# Reading a nanobody interface on a winged helix-turn-helix regulator

The target, a winged helix-turn-helix transcriptional regulator from Rhodobacterales: MEQSRVLKSLAAMAHDTRLEIVRLLVPRGDDGLCAGEIAQTLEVSASGLSFHLSQLEHAGLLTSRKESRHVIYAADRAALGGVISYLLNDCCAGAADVSGCIMPSAKTR

The starting binder, a 115-residue nanobody (VHH): QLQLVESGGGLVQAGGSMRLSCAASRNADFLAMGWHRQAPGKQRELVAEIRSWGPRYADSVKGRFTISRDNTKNTVYLQMNSLKVEDTAVYYCAAVVKETAQTYWGQGTQVTVSS

Folding the sequences together gives this model.
Amino acid sequence: MEQSRVLKSLAAMAHDTRLEIVRLLVPRGDDGLCAGEIAQTLEVSASGLSFHLSQLEHAGLLTSRKESRHVIYAADRAALGGVISYLLNDCCAGAADVSGCIMPSAKTR
Amino acid sequence: QLQLVESGGGLVQAGGSMRLSCAASRNADFLAMGWHRQAPGKQRELVAEIRSWGPRYADSVKGRFTISRDNTKNTVYLQMNSLKVEDTAVYYCAAVVKETAQTYWGQGTQVTVSS
């Protein structure tokens, strides 16, 4: 992954609400959530949320699709994995103390 | 093209009351309608928002402000009581369209609270 793409993703996640959105959506996989569900769960304004969702989508961290009368947002886990891989392998040369903190169960995949 | 028109702003004495109205130019399925405000030199902040799961208020206005909505007229109201000088700001109506998650904004109405 190119450094400029990594920087855009990191900049988009460098906000309290946007980080919470990513943390909420990653475990849900492709199922995602609609904007109303995200606003309700995170207890944030729906009007402010629309800006944050747009910022994350433009950075490539979320995808959106229409289902019936809703827009569903889902985390792009491959894109997030690419950012993490860049930090571990390309930026920090796989330093054992950094990798050991992130992967405490090194014997599993 | 959705337009939001605010009304009801103006000058009021501290401790007084004022009611803002915001009408949508056409019917739409709104996830939320509400009010934000921006004081000079400050960031725009949420004041109140009404959604199907209930109203939300900023801590600074809880107990003093009440948001309500008339779906038959596509109108949201903000009743502001016990006004403080710190409430002085331009108040913007906001509406979130459910189908697109897009937020539309009004032009703003000035509220000035004098001591």

The site includes small helical residues of the target, such as A35, G36, A39, A46, S47 and S50, and the loop from E43 to S45. Beside them, the target's strands present K66, H70, V71 and Y73, with R69 in a loop. Residues are numbered sequentially along each chain, not by an antibody scheme.

All structures and binding outcomes here come from computation, and none has been measured. Each mutant is made from, and compared with, the best design so far, called the incumbent.

## CDR2 and CDR3 across the site

Q: What happens with W53->F, in the binder's CDR2?

A: The result is a large predicted loss. In the starting design, W53 rests against target G36, A39 and Q40, whereas the mutant has no reliable pose. Glycine and alanine leave a helix surface open to a broad ring, and phenylalanine may cover too little of it.

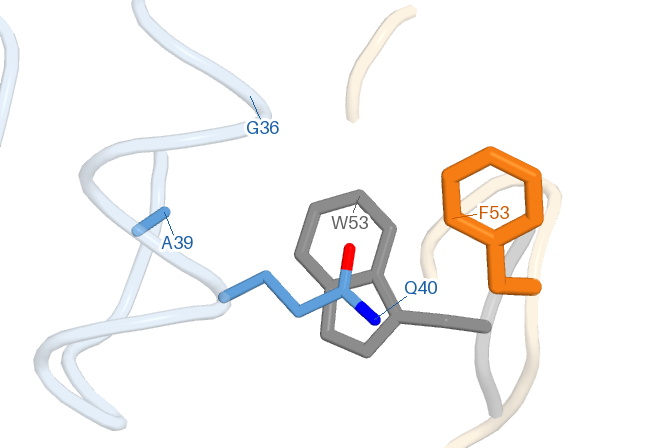
W53->F laid onto the earlier pose by target G36, A39 and Q40, with the old side chain gray, the new one orange and target residues blue. Only one of the repeated predictions is pictured each time, with dashes for its possible hydrogen bonds; only those that persist from model to model count as bonds in the text.

Q: How does R56->S, also in CDR2, fare?

A: This mutant is expected to be a much weaker binder. R56 lies along target V44 and S45 and hydrogen-bonds to the backbone of target E43. The serine version cannot be placed with confidence, plausibly because so short a side chain fails to reach that loop.

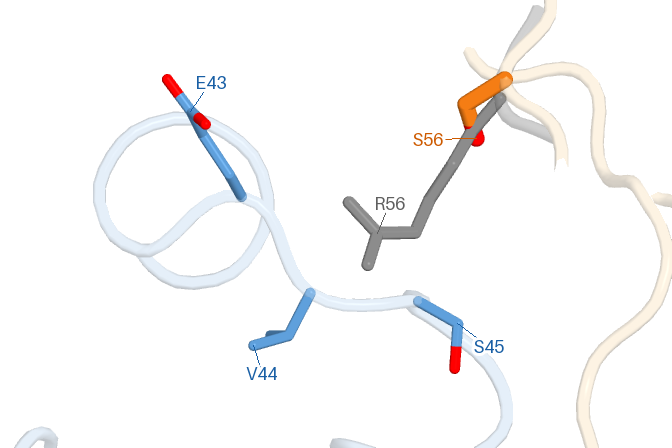
R56->S laid onto the earlier pose, with target E43, V44 and S45.

Q: What does V96->K do in CDR3?

A: It brings a large predicted loss. V96 sits against target A46 and S47, and with lysine no dependable pose emerges. A likely reading is that a spot suited to a compact, nonpolar group has neither room for lysine nor a partner for its charge.

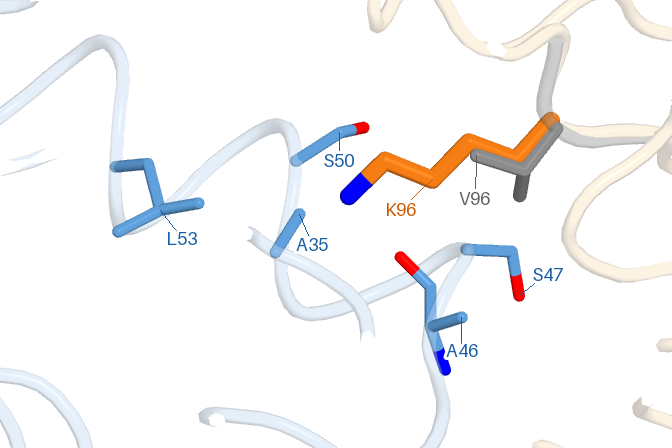
V96->K laid onto the earlier pose, with target A35, A46, S47, S50 and L53.

Q: What about E49->D/T100->A, spanning CDR2 and CDR3?

A: Much weaker binding is predicted. Binder E49 contacts target S45 and A46, and hydrogen-bonds to the backbone of A46 and S47 and to the S47 side chain. Binder T100 only grazes target V71 and Y73. The mutant's pose is uncertain. Aspartate keeps the charge but is one carbon shorter and may miss those bonds, although the two changes cannot be judged separately.

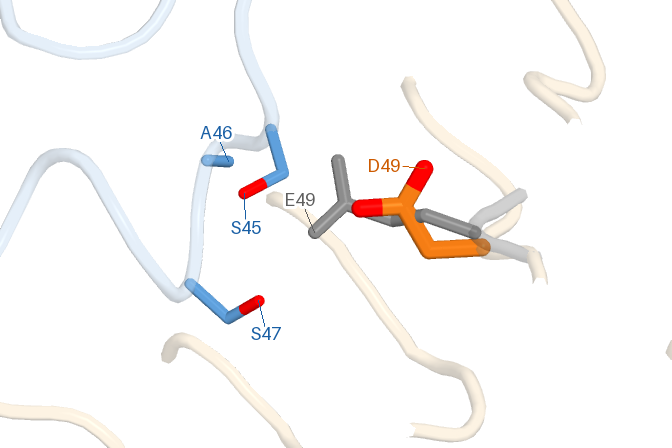
E49->D laid onto the earlier pose, with target S45, A46 and S47.

Q: How does W53->F/K98->Q compare with the incumbent?

A: It shows a large predicted loss, so the starting design stays. The changes affect W53, on target G36, A39 and Q40, and CDR3 residue K98, which leans on target H70. No convincing pose results. Since W53->F is very costly alone, this mutant says little about glutamine at 98.

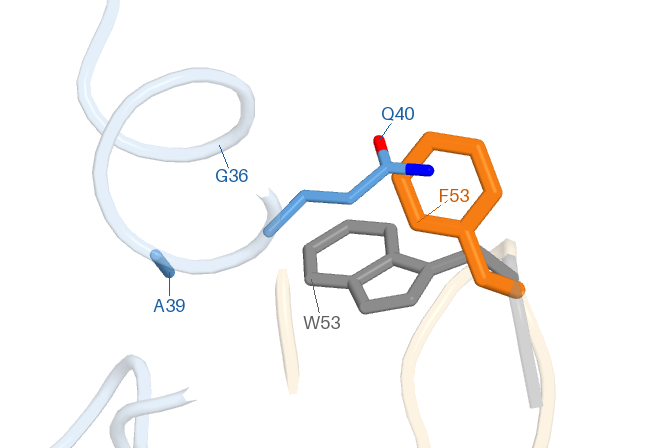
W53->F from the paired mutant, laid onto the earlier pose by target G36, A39 and Q40.

Q: What follows from A101->V in CDR3?

A: A predicted gain follows, and this mutant becomes the incumbent. A101 touches only target Y73. Valine keeps that contact, reaches target A35, S50 and V71, and hydrogen-bonds to S50 through its own backbone. Its extra methyl groups appear to fill a space between the target's helices and strands. The gain comes even though binder framework residue L46 loses contact with target S45.

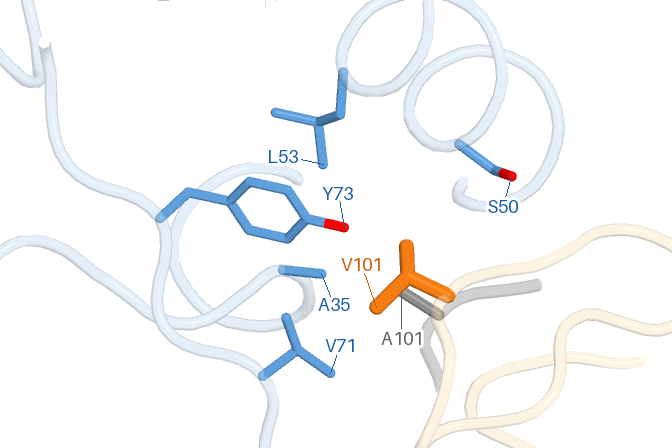
A101->V with target A35, S50, L53, V71 and Y73.

## CDR1 and CDR2 around the helices

Q: With V101 in place, what does A28->V/S52->D do?

A: The mutant is expected to be a much stronger binder, and both changes are carried forward. Neither position 28 in CDR1 nor position 52 in CDR2 touches the target steadily, before or after, so the contacts do not explain the result. An effect on loop shape is possible, but neither change can be credited alone.

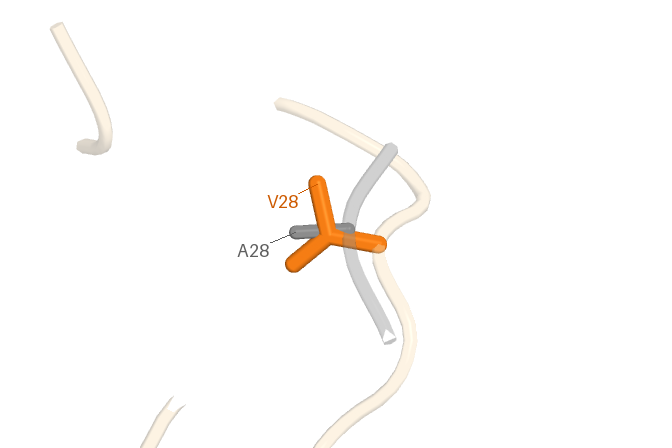
A28->V, with no target residue near enough to be drawn.

Q: How does L31->V in CDR1 turn out?

A: It gives a predicted loss. L31 nestles against target A35, G36 and A46, while valine merely brushes G36 and A46. Binder E49 also loses its hydrogen bond to the backbone of target S47, although binder K98 picks up a contact with target H70. These small target residues probably need leucine's extra reach to be met closely.

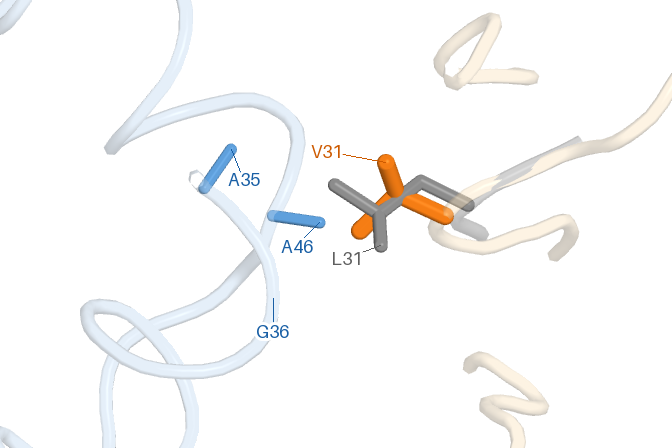
L31->V with target A35, G36 and A46.

Q: What does W53->F do in the present incumbent?

A: The predicted loss is large. This time there is a pose to inspect: where tryptophan covers target G36, A39 and Q40, phenylalanine only skims Q40. Binder L31 also comes away from target A46. This supports the inference that the size of the ring matters, and that being aromatic is not enough.

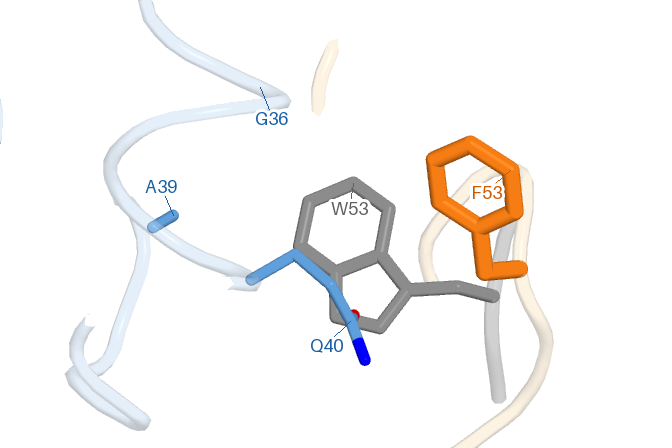
W53->F with target G36, A39 and Q40.

Q: What is the effect of E49->R?

A: A much weaker binder is expected. The incumbent's E49 lies against target S45 and A46 and hydrogen-bonds to the backbone of A46 and S47. The mutant finds no trustworthy pose. Backbone NH groups at the start of a helix generally welcome a negatively charged acceptor, so a bulky, positive donor probably suits this spot poorly.

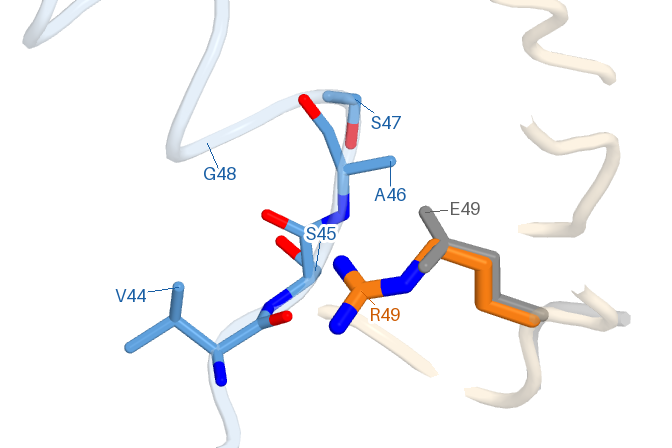
E49->R laid onto the earlier pose, with target V44 through G48.

Q: And L31->S/W53->L?

A: Together they produce a large predicted loss. The incumbent covers target A35, G36 and A46 with L31, and target G36, A39 and Q40 with W53, but the mutant's placement is unresolved. Both changes remove nonpolar surface. That fits the single changes at these positions, though the share of each is unknown.

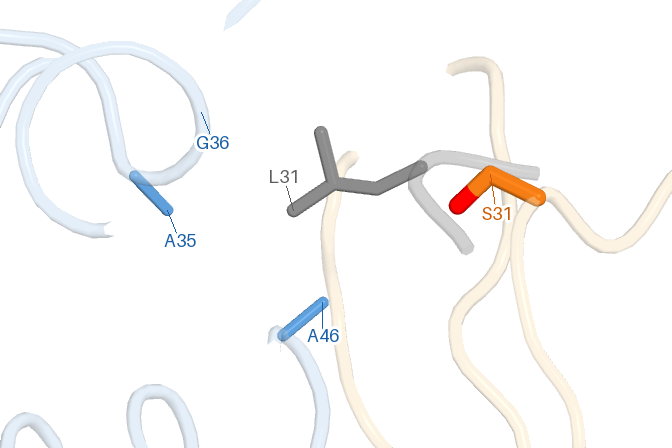
L31->S with target A35, G36 and A46.

## The target's loops and their neighbours

Q: Where does E49->Y/E99->D stand?

A: It is expected to bind much more weakly than the incumbent. E49 holds target S45 to S47, and E99, in CDR3, rests against target R69. With both replaced, no clear pose remains. Tyrosine is large and uncharged and seems a poor substitute at the helix start, but this pair does not isolate either change.

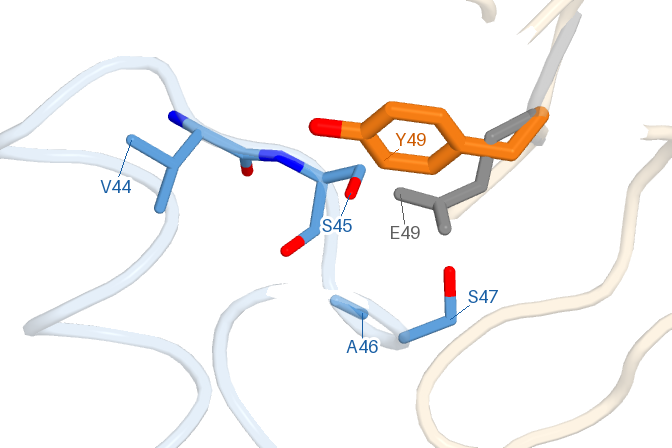
E49->Y laid onto the earlier pose, with target V44, S45, A46 and S47.

Q: What comes of T100->E in CDR3?

A: A large loss is predicted. Threonine and glutamate both make only glancing contact with target V71, so the contacts offer no explanation. Adding a negative charge beside binder E99 might disturb the loop, but that is conjecture.

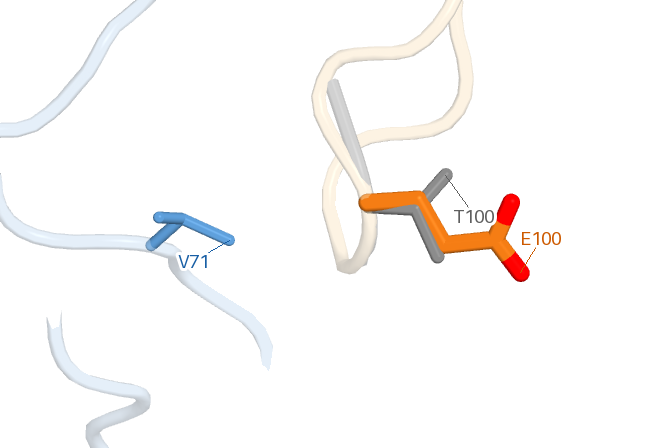
T100->E with target V71.

Q: How does the design respond to E49->N?

A: It suffers a large predicted loss. The nanobody takes a different pose, in which N49 lightly touches target T41 and E43, in place of glutamate's contacts with target S45 to S47. Asparagine can form hydrogen bonds but is shorter and neutral, which suggests that this position needs reach, charge or both.

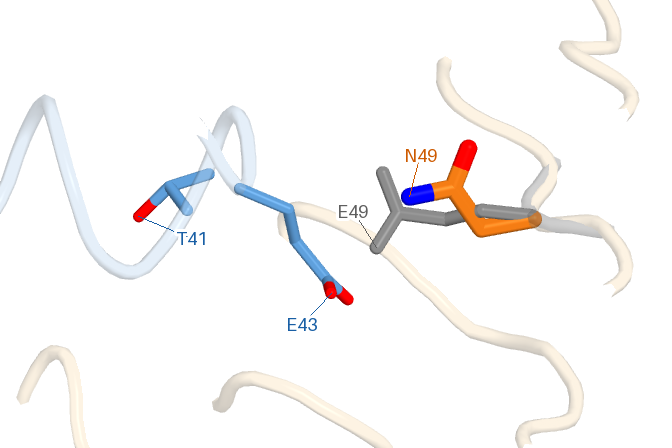
E49->N with the old binder laid onto the new pose, beside target T41 and E43.

Q: What happens with R56->M?

A: This is a predicted gain, and the mutant takes over as incumbent. Before the change, R56 contacts target V44 and hydrogen-bonds to the backbone of target E43. Methionine gives up that bond and lies against both V44 and S45, while binder E49 regains its hydrogen bond to the side chain of target S47. Taken with R56->S, this suggests that a long side chain able to pack along the loop matters more than a positive charge.

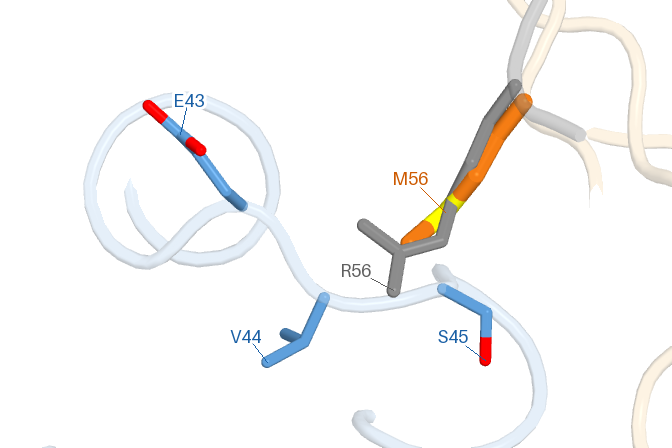
R56->M with target E43, V44 and S45.

Q: From there, how does E49->H/M56->V fare?

A: Predicted binding falls sharply. The pair replaces the glutamate bonded to target A46 and S47 and the methionine lying on target V44 and S45, and the mutant cannot be positioned reliably. Histidine lacks the negative charge and valine lacks the length, so either or both could be responsible.

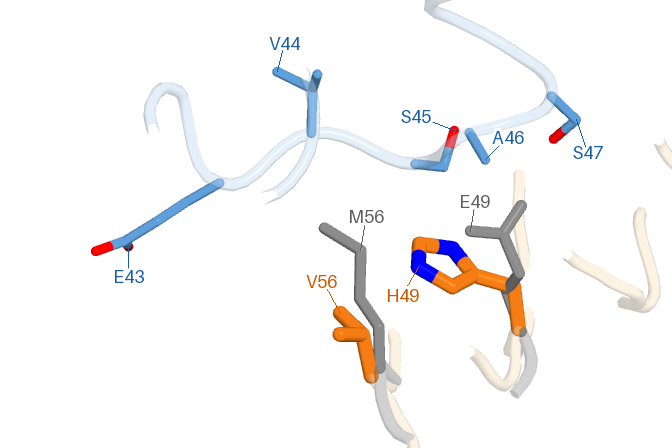
E49->H/M56->V laid onto the earlier pose, with target E43 through S47.

Q: What does E99->V do?

A: The mutant is expected to be a much weaker binder. In the incumbent, E99 both rests against target R69 and forms a salt bridge with it. With valine there is no well-defined pose. A branched, nonpolar residue may be ill suited to this positively charged part of the target.

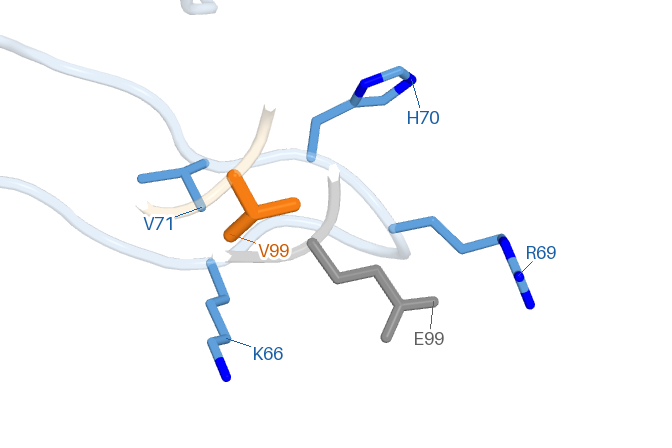
E99->V laid onto the earlier pose, with target K66, R69, H70 and V71.

Q: And E99->D on its own?

A: Predicted binding is essentially unchanged, and the incumbent stays. Aspartate loses the salt bridge to target R69 and makes only faint contact with target K66, R69 and V71. That particular bridge therefore seems dispensable, and an acidic side chain near these basic residues may be enough. The result also points to tyrosine as the likelier cause of the predicted loss with E49->Y/E99->D.

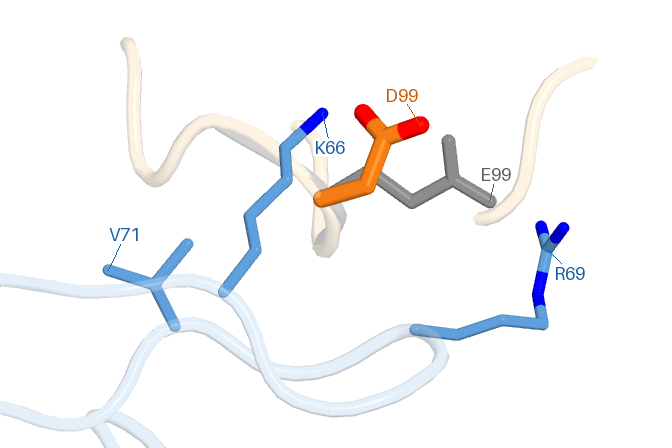
E99->D with target K66, R69 and V71.

## The whole interface

The best design overall carries A28->V/S52->D/R56->M/A101->V. It is expected to be a much stronger binder than the start, and its interface is predicted with confidence.

Its sequence: QLQLVESGGGLVQAGGSMRLSCAASRNVDFLAMGWHRQAPGKQRELVAEIRDWGPMYADSVKGRFTISRDNTKNTVYLQMNSLKVEDTAVYYCAAVVKETVQTYWGQGTQVTVSS

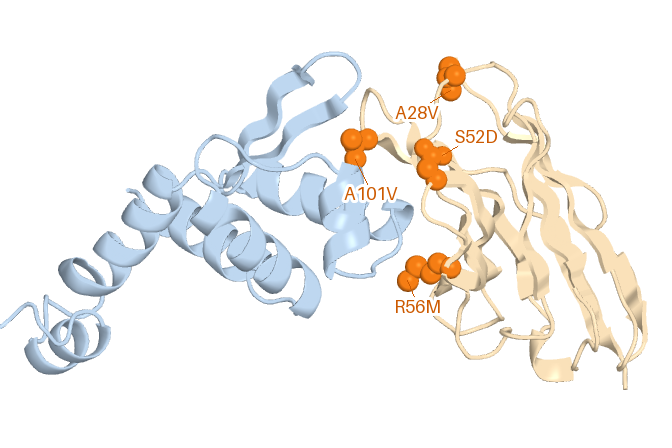
The whole final complex, with the target pale blue, the binder pale orange and the side chains that differ from the start as orange spheres.

On the target's helices, the predictions favor nonpolar side chains sized to their places: binder W53 over target G36, A39 and Q40, binder L31 against target A35, G36 and A46, and compact binder V96 against target A46 and S47. They also favor glutamate at binder position 49, hydrogen-bonded to the helix start at target A46 and S47. Binder H36 and T103 add hydrogen bonds to target S47 and S50 respectively, and binder L46 touches target S45, though no mutant tests these three.

Around that core, the predictions favor a long, flexible methionine at binder position 56 along target V44 and S45, valine at 101 between the helices and strands, and either acidic residue at 99 near target R69. Binder V28 and D52 are favored as a pair, despite making no steady contact.

The predictions argue against shrinking binder positions 31 or 53, putting a short side chain at 56, replacing E49, or introducing lysine at 96, valine at 99 or glutamate at 100.